A binder at this site had to cover exposed hydrophobic side chains while accommodating the acidic groups scattered among them. Burying a nonpolar surface is generally favorable, but burying a carboxylate or a backbone amide costs energy unless a new partner replaces the water it loses. The target was a DUF2199 domain-containing protein from Shouchella, and the binder was a 90-residue miniprotein that met it with its second and third helices.

Target sequence: MKQEGYYCHECKTFHEELPFSYVTEAPIYFYNMDEEERKKRFYLKDNVCMLDKEHFFVNGIIPIYVKELDVDFYWGVWVSLSKESYYKVKKRRRLGFIEPMFGWLSTEIPIYPDTVNLKTKVHYQAGEELPIIELEPTDHPLALEYEHGISLARVEEIAHLLCEIQ

Starting binder sequence: MTRRERIERLLDRGERLLRELEEKHGDRVARRAAAFDVMKAEAEIALREEDGDGPRSSARARMFFFILLQFLRRLARRFGVDFERLLRRF

This is the structural model for those sequences.
């Protein structure tokens, strides 16, 4: 199947692109601060983040199966880790395998009710820079989508909803 | 090697893998070829954003590289291909 874009009846326009992934630059707390405060309090580099040398985060992806296609949709998110887990991530090339690690979702995805502090497991594969983020099964709409997958129509709806917020 | 070059190289390897699988397995590969077209469309978005000057200019491209790598690993595993050997050919 070729990706040819979609017509959005709400916008009354044709969109040539239909994104299957979205990114976030930093954990939610970064966006609550001005430039000077960020410079003083954040270490943010590559796929890891530290706030006040006390709070630790990693960037990862939540895969959501798309029912009509043999591909996943991805939310790029940040997850908080314990200090111990964060330093295991920093040493992962020496350690080889790291067990899945508990973490709290630290990204707000605006088309859902409150996503911050959803419980996760963070899975690093050997040699990979980004972890796969597993959501705990709950009744939260994002967790339900993670568990059951989404339709292609939902991918289109997400694109529309995010376009409206911008 | 630049991020653009790494992505383009990985896409090229994906094209070659699909071509080889299609020769061996025929129409069994059709869904995976269609899925790869989605990956190519995602690559266009990611690389366009990397050329921009916004705060997210490189974030999508970094994320996409690992998505593509994972996609190709799963494709190779499904058809019993040694993906790591294919990565070393370039």
């Amino acid at each position: 199947m070729k990706q040819e874009g979609y017509y959005c009846h709400e916008c009354k326009t044709f969109h040539e692109e239909l994104p299957f992934s979205y990114v976030t630059e930093a954990p939610i707390y970064f966006y609550n601060m001005d430039e000077e405060e960020r410079k003083k309090r954040f270490y943010l580099k590559d796929n890891v983040c530290m706030l006040d040398k006390e709070h630790f985060f990693v960037n990862g992806i939540i895969p959501i199966y798309v029912k009509e296609l043999d591909v996943d949709f991805y939310w790029g998110v940040w997850v908080s880790l314990s200090k111990e887990s964060y330093y295991k991530v920093k040493k992962r090339r020496r350690l080889g395998f790291i067990e899945p690690m508990f973490g709290w979702l630290s990204t707000e995805i605006p088309i859902y009710p409150d996503t911050v502090n959803l419980k996760t497991k963070v899975h690093y594969q050997a040699g990979e820079e980004l972890p796969i983020i597993e959501l705990e099964p709950t009744d939260h709409p994002l967790a339900l989508e993670y568990e059951h997958g989404i339709s292609l129509a939902r991918v289109e709806e997400i694109a529309h909803l995010l376009c409206e917020i911008q | 090697m630049t991020r653009r070059e790494r992505i383009e190289r990985l896409l090229d390897r994906g094209e070659r893998l699909l071509r080889e699988l299609e020769e061996k397995h025929g129409d069994r590969v059709a869904r995976r070829a269609a899925a790869f077209d989605v990956m190519k469309a995602e690559a266009e978005i990611a690389l366009r954003e990397e050329d921009g000057d916004g705060p997210r200019s490189s974030a999508r491209a970094r994320m996409f590289f690992f998505i593509l790598l994972q996609f190709l690993r799963r494709l190779a595993r499904r058809f019993g291909v040694d993906f790591e050997r294919l990565l070393r050919r370039f």

All structures here were computed, and each outcome came from comparing predicted interfaces rather than from measurement. Every mutant was built on the current lead, initially the starting design, and judged against it. Substituted residues always belong to the binder, and the residues they touch belong to the target.

The first mutant carried I45V in helix 2, where the isoleucine had packed against the target's E17 and P19. It was predicted to bind much more weakly. Valine only grazed E17 and no longer reached P19, and binder V38 lost target V71. Removing just one carbon apparently left the side chain too short for this loop.

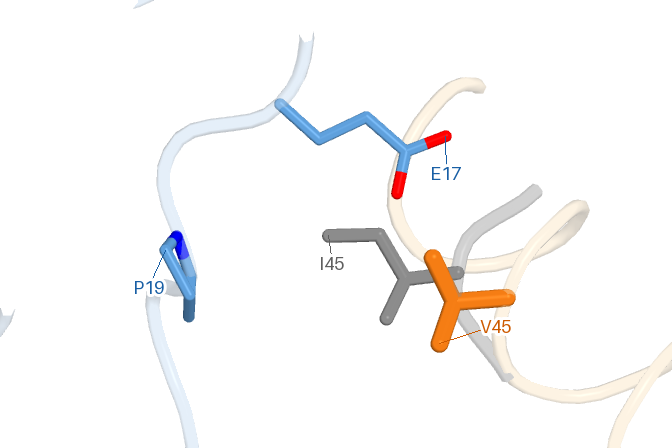
I45V beside target E17 and P19, with the old side chain in gray, the new one in orange and target residues in blue, as in the other close-ups. Dashes in these pictures mark polar contacts in a single prediction; a bond that most other predictions lack is treated as absent in the text.

A34D/I67L changed an alanine in helix 2 that rested on target M1 and an isoleucine in helix 3 that packed on Y74. This mutant underperformed in silico. Leucine kept the Y74 contact, while aspartate hardly touched M1. Either the added charge or the altered branching could have been responsible.

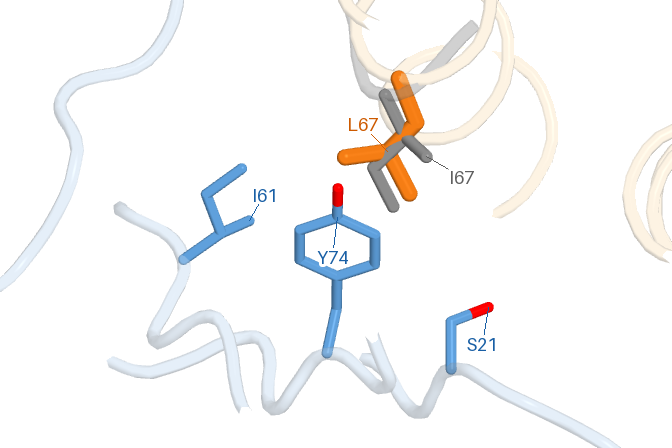
I67L shown with target S21, I61 and Y74.

In A35D/R62F, the alanine of helix 2 had packed on target D70, and the arginine of helix 3 had lain at the margins of D46, N47 and L130. Affinity was expected to fall sharply, and no reliable bound arrangement emerged. Placing an acid beside D70 and removing a positive charge near D46 were both plausible liabilities, but there were no trustworthy contacts to check.

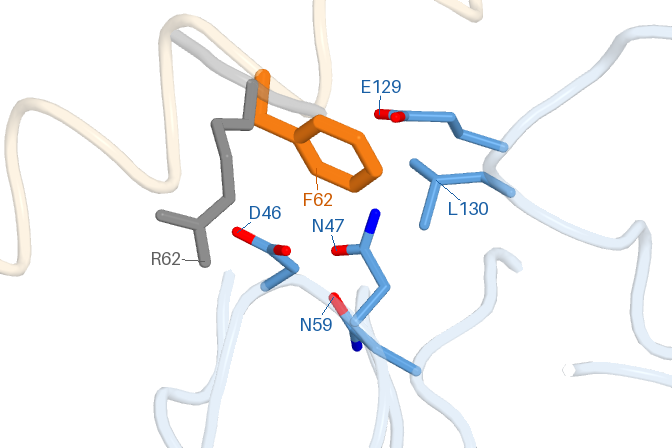
R62F laid onto the earlier design's pose, near target D46, N47, N59, E129 and L130.

E42R/F66M came next. In helix 2, E42 had packed on target F20 and hydrogen-bonded to its backbone and to S21, while F66 in helix 3 had leaned on L130. The pair underperformed badly in silico. The binder shifted, leaving arginine against P19 and methionine against E128 and L130. Arginine cannot accept hydrogen bonds as glutamate does, which may have released the loop, although the methionine could also have contributed.

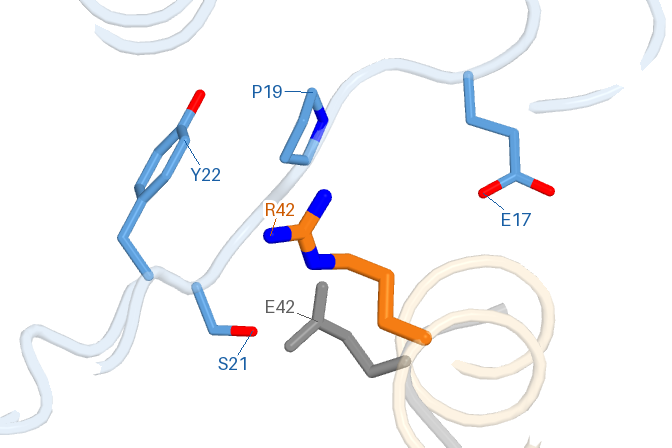
E42R with target E17, P19, S21 and Y22, the old binder laid onto the new pose.

I45R/L69R replaced the isoleucine on target E17 and P19, along with a helix 3 leucine that scarcely reached E128. This mutant was predicted to bind more tightly and became the current lead. R45 preserved the packing and added a salt bridge to E17, while R69 formed one with E128. Arginine probably suited these acidic edges because it combines a long nonpolar stem with a charged tip, though the gain could not be divided between the two positions.

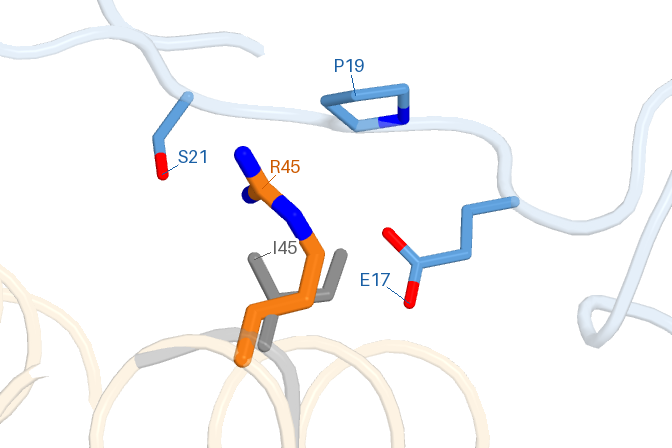
I45R beside target E17, P19 and S21.

R45I/A59L took away the arginine paired with target E17 and enlarged a helix 3 alanine that lay just within reach of V23 and E25. Predicted affinity stayed about the same, so the lead was retained. Isoleucine again packed on E17 and P19, and leucine settled against V23 and E25. Either the E17 salt bridge mattered little, or the new packing made up for its loss.

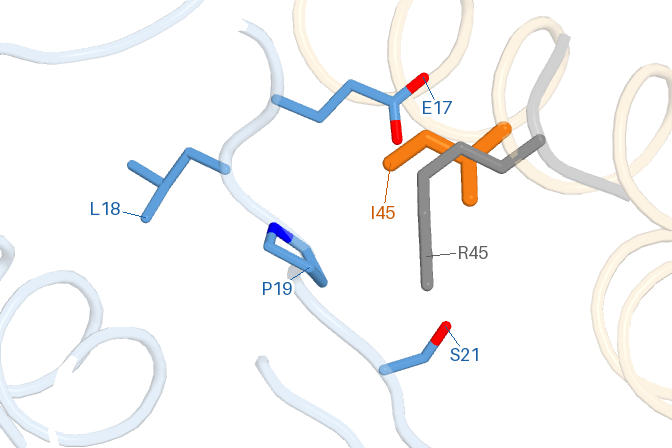
R45I with target E17, L18, P19 and S21.

The mutant R31I/F66E altered both helices. In the current lead, R31 had hydrogen-bonded to the backbone of target L69 and packed on D70, and F66 had sat among I61, E128, L130 and I132. The combination was expected to reduce affinity. I31 packed on target L69 without a hydrogen bond, while E66 lost I61 and I132 and brought its charge close to E128. Repulsion and poorer hydrophobic coverage were likely costs, alongside the missing bond.

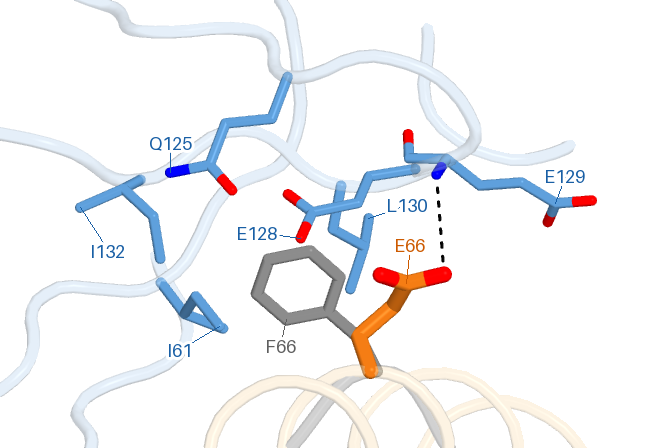
F66E among target I61, Q125, E128, E129, L130 and I132.

M63L/F66Y changed that same phenylalanine and a helix 3 methionine that had spread across target Y22, V23, I61, Y74 and G76. Much weaker binding was predicted. Leucine touched V23, I61 and L130 but missed the rest of the methionine's patch. Tyrosine hydrogen-bonded to E129 and left I61 and I132. Although both substitutions look conservative, leucine is shorter and branched, and tyrosine's hydroxyl needs a polar partner, so either might have spoiled the fit.

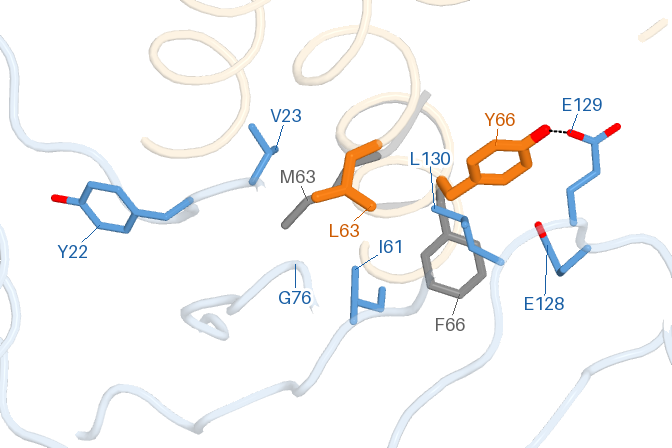
M63L and F66Y with target Y22, V23, I61, G76, E128, E129 and L130.

R60Q/F71H lay within helix 3, where R60 had hydrogen-bonded to the backbone of target S21 and packed on V23, and F71 had only brushed D70. The mutant performed about as well as the lead in silico and was not carried forward. Glutamine made little contact, but histidine packed on Y74 and binder R45 picked up hydrogen bonds to S21. These gains may have offset the losses, which included binder R32's salt bridge to D70.

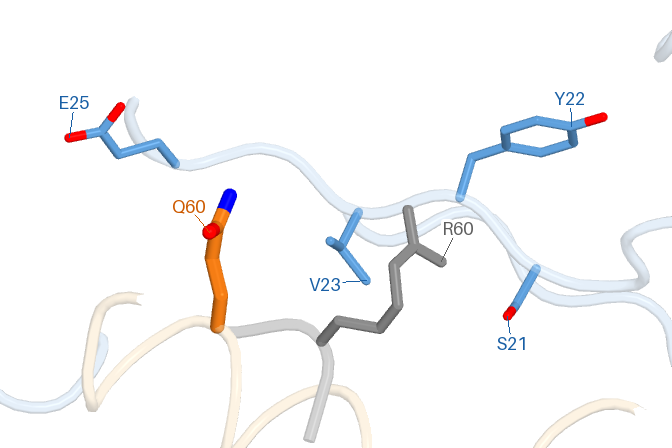
R60Q near target S21, Y22, V23 and E25.

The single substitution R45N replaced the arginine that packed on target P19 and paired with E17. It was expected to reduce affinity greatly. Asparagine barely reached E17, and binder R31, A35 and V38 lost packing around D70 and V71. As with valine, a small side chain seemed unable to cover this loop as isoleucine and arginine had.

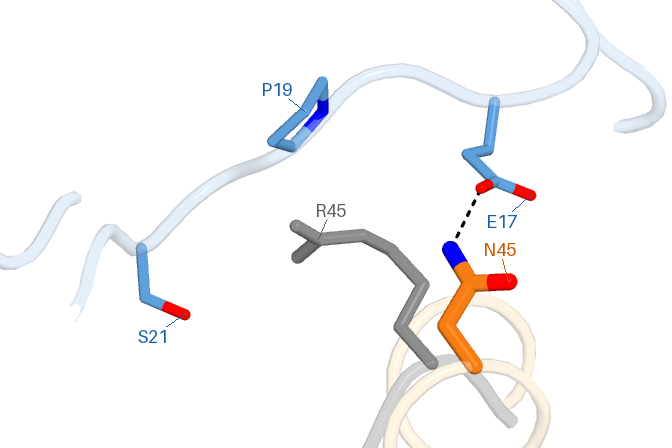
R45N beside target E17, P19 and S21.

E42L, also made alone, exchanged the glutamate that hydrogen-bonded to target F20 and S21 for a hydrocarbon side chain. The mutant was predicted to bind far more weakly. Leucine made only glancing contact with E17 and L18, and binder R48 lost its salt bridge to E17. This isolated position 42 and suggested that its polar bonds helped to hold helix 2 in this pose.

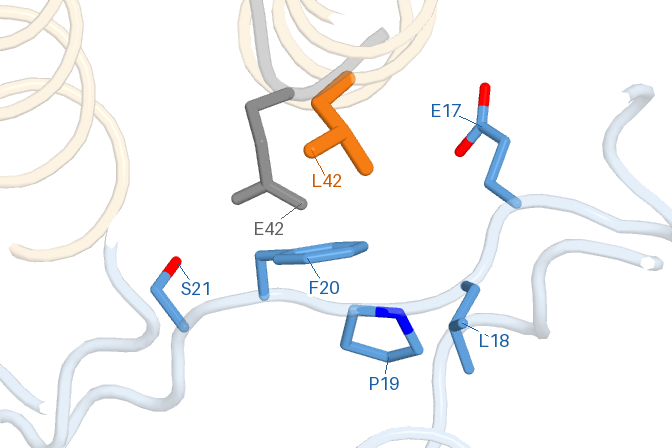
E42L with target E17, L18, P19, F20 and S21.

E42Q/I67L turned the same glutamate into an amide and again changed the isoleucine on target Y74. It underperformed by a wide margin in silico, and its placement on the target was too uncertain to interpret. The results with arginine, leucine and glutamine together hinted that the carboxylate itself mattered, but I67L had also appeared in an earlier underperforming mutant and could have shared the blame.

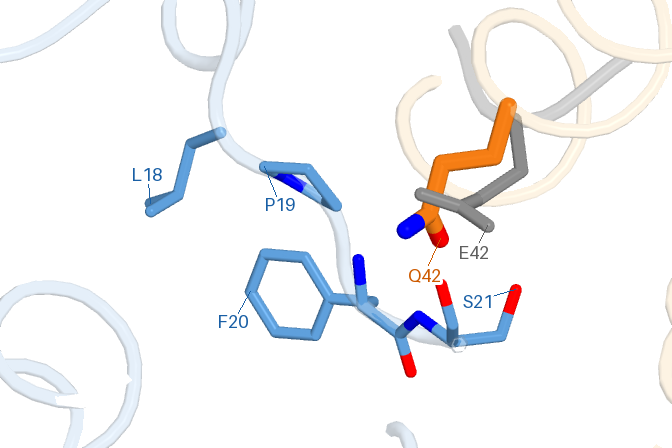
E42Q laid onto the earlier design's pose, near target L18, P19, F20 and S21.

R45M/M63E replaced the arginine on target E17 and P19 and the methionine on the patch around V23, I61 and Y74. Weaker binding was predicted. The binder moved, and M45 held no steady contact, so length alone did not secure the loop. E63 hydrogen-bonded to N59 and packed on V23 and L130, but left I61 and Y74. A charge on that nonpolar surface may have driven the shift, though neither substitution was tested alone.

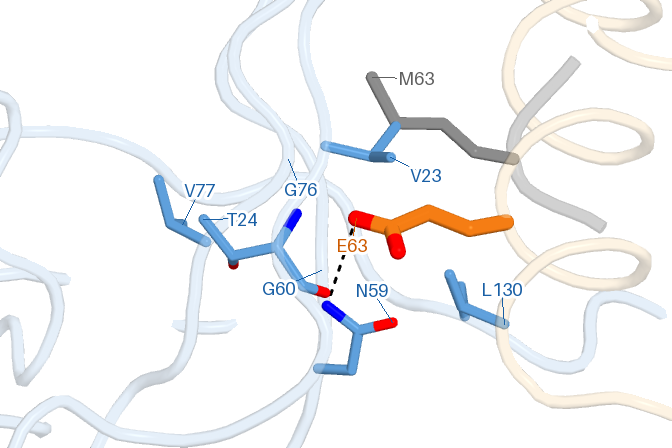
M63E among target V23, T24, N59, G60, G76, V77 and L130.

V38Y/A59Q changed a helix 2 valine that packed on target F20 and V71, together with the alanine near V23 and E25. The mutant outperformed the current lead in silico and replaced it. In a shifted pose, Y38 lay along the loop from E17 to S21 and hydrogen-bonded to the S21 backbone. Q59 bonded to the backbones of E25 and N47 and packed on N47 and W78. Both residues combined packing with backbone recognition, which together may have outweighed binder E42's lost bond to F20.

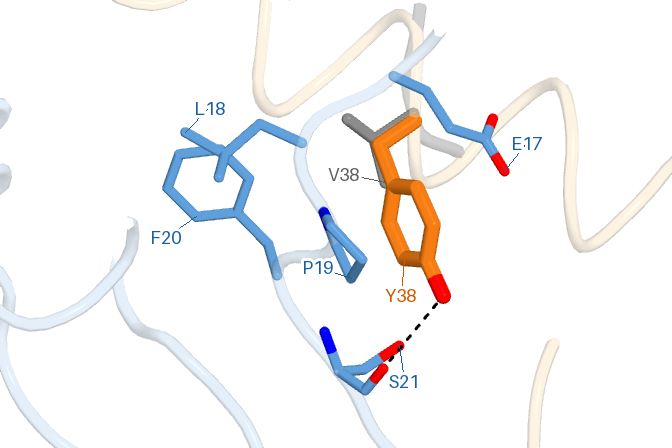
V38Y with target E17, L18, P19, F20 and S21, the old binder laid onto the new pose.

R32Y altered a helix 2 arginine that now formed a salt bridge with target D70, packed on L69 and V71, and hydrogen-bonded to the L69 backbone. The substitution was expected to enhance affinity and was kept. Tyrosine gave up the salt bridge but retained the other interactions. Binder R31 gained packing on target L69 and L152, and binder A34 formed a backbone-to-backbone hydrogen bond with L18. The ring probably suited these hydrophobic neighbors well enough to make the charge dispensable.

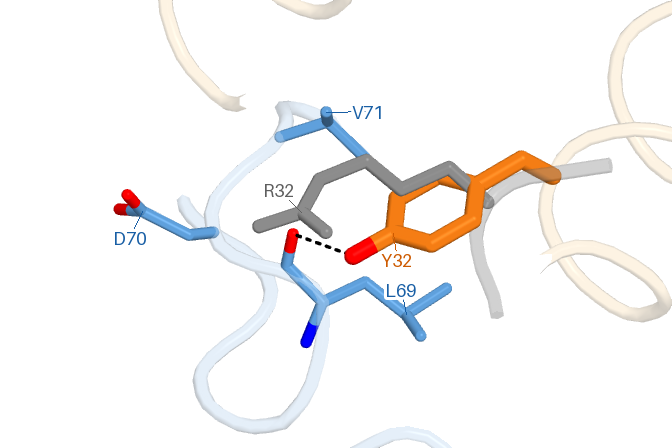
R32Y beside target L69, D70 and V71.

This last mutant was the best overall. It carried R32Y/V38Y/I45R/A59Q/L69R, had a confidently modelled interface, and was predicted to bind much more tightly than the starting design.

Final binder sequence: MTRRERIERLLDRGERLLRELEEKHGDRVARYAAAFDYMKAEAERALREEDGDGPRSSQRARMFFFILRQFLRRLARRFGVDFERLLRRF

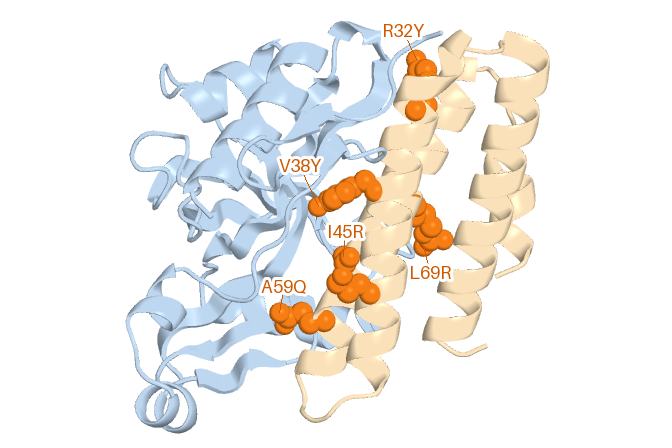
The final complex, with the target in pale blue, the binder in pale orange and the side chains that differ from the start as orange spheres.

The predictions favored a hydrophobic center on helix 3, with binder M63, F66 and I67 covering target V23, I61, Y74, L130 and I132. Every mutant that changed these residues underperformed, though each carried a second substitution. Around that center, they favored side chains that both pack and hydrogen-bond to target backbone: binder Y32 at L69, Y38 along the E17 to S21 loop, and Q59 at E25 and N47. Arginines suited the acidic rim, with binder R69 and R73 at E128, R62 at D46 and E129, R56 at E25, R74 at D70 and R31 at E156.

In the earlier pose, the predictions also favored glutamate at binder position 42 and isoleucine or arginine at 45, although neither position was among the main contacts of the final complex. They argued against small residues at 45, against replacing E42 in that pose, and, less directly, against acids placed on the hydrophobic center or beside the target's own carboxylates.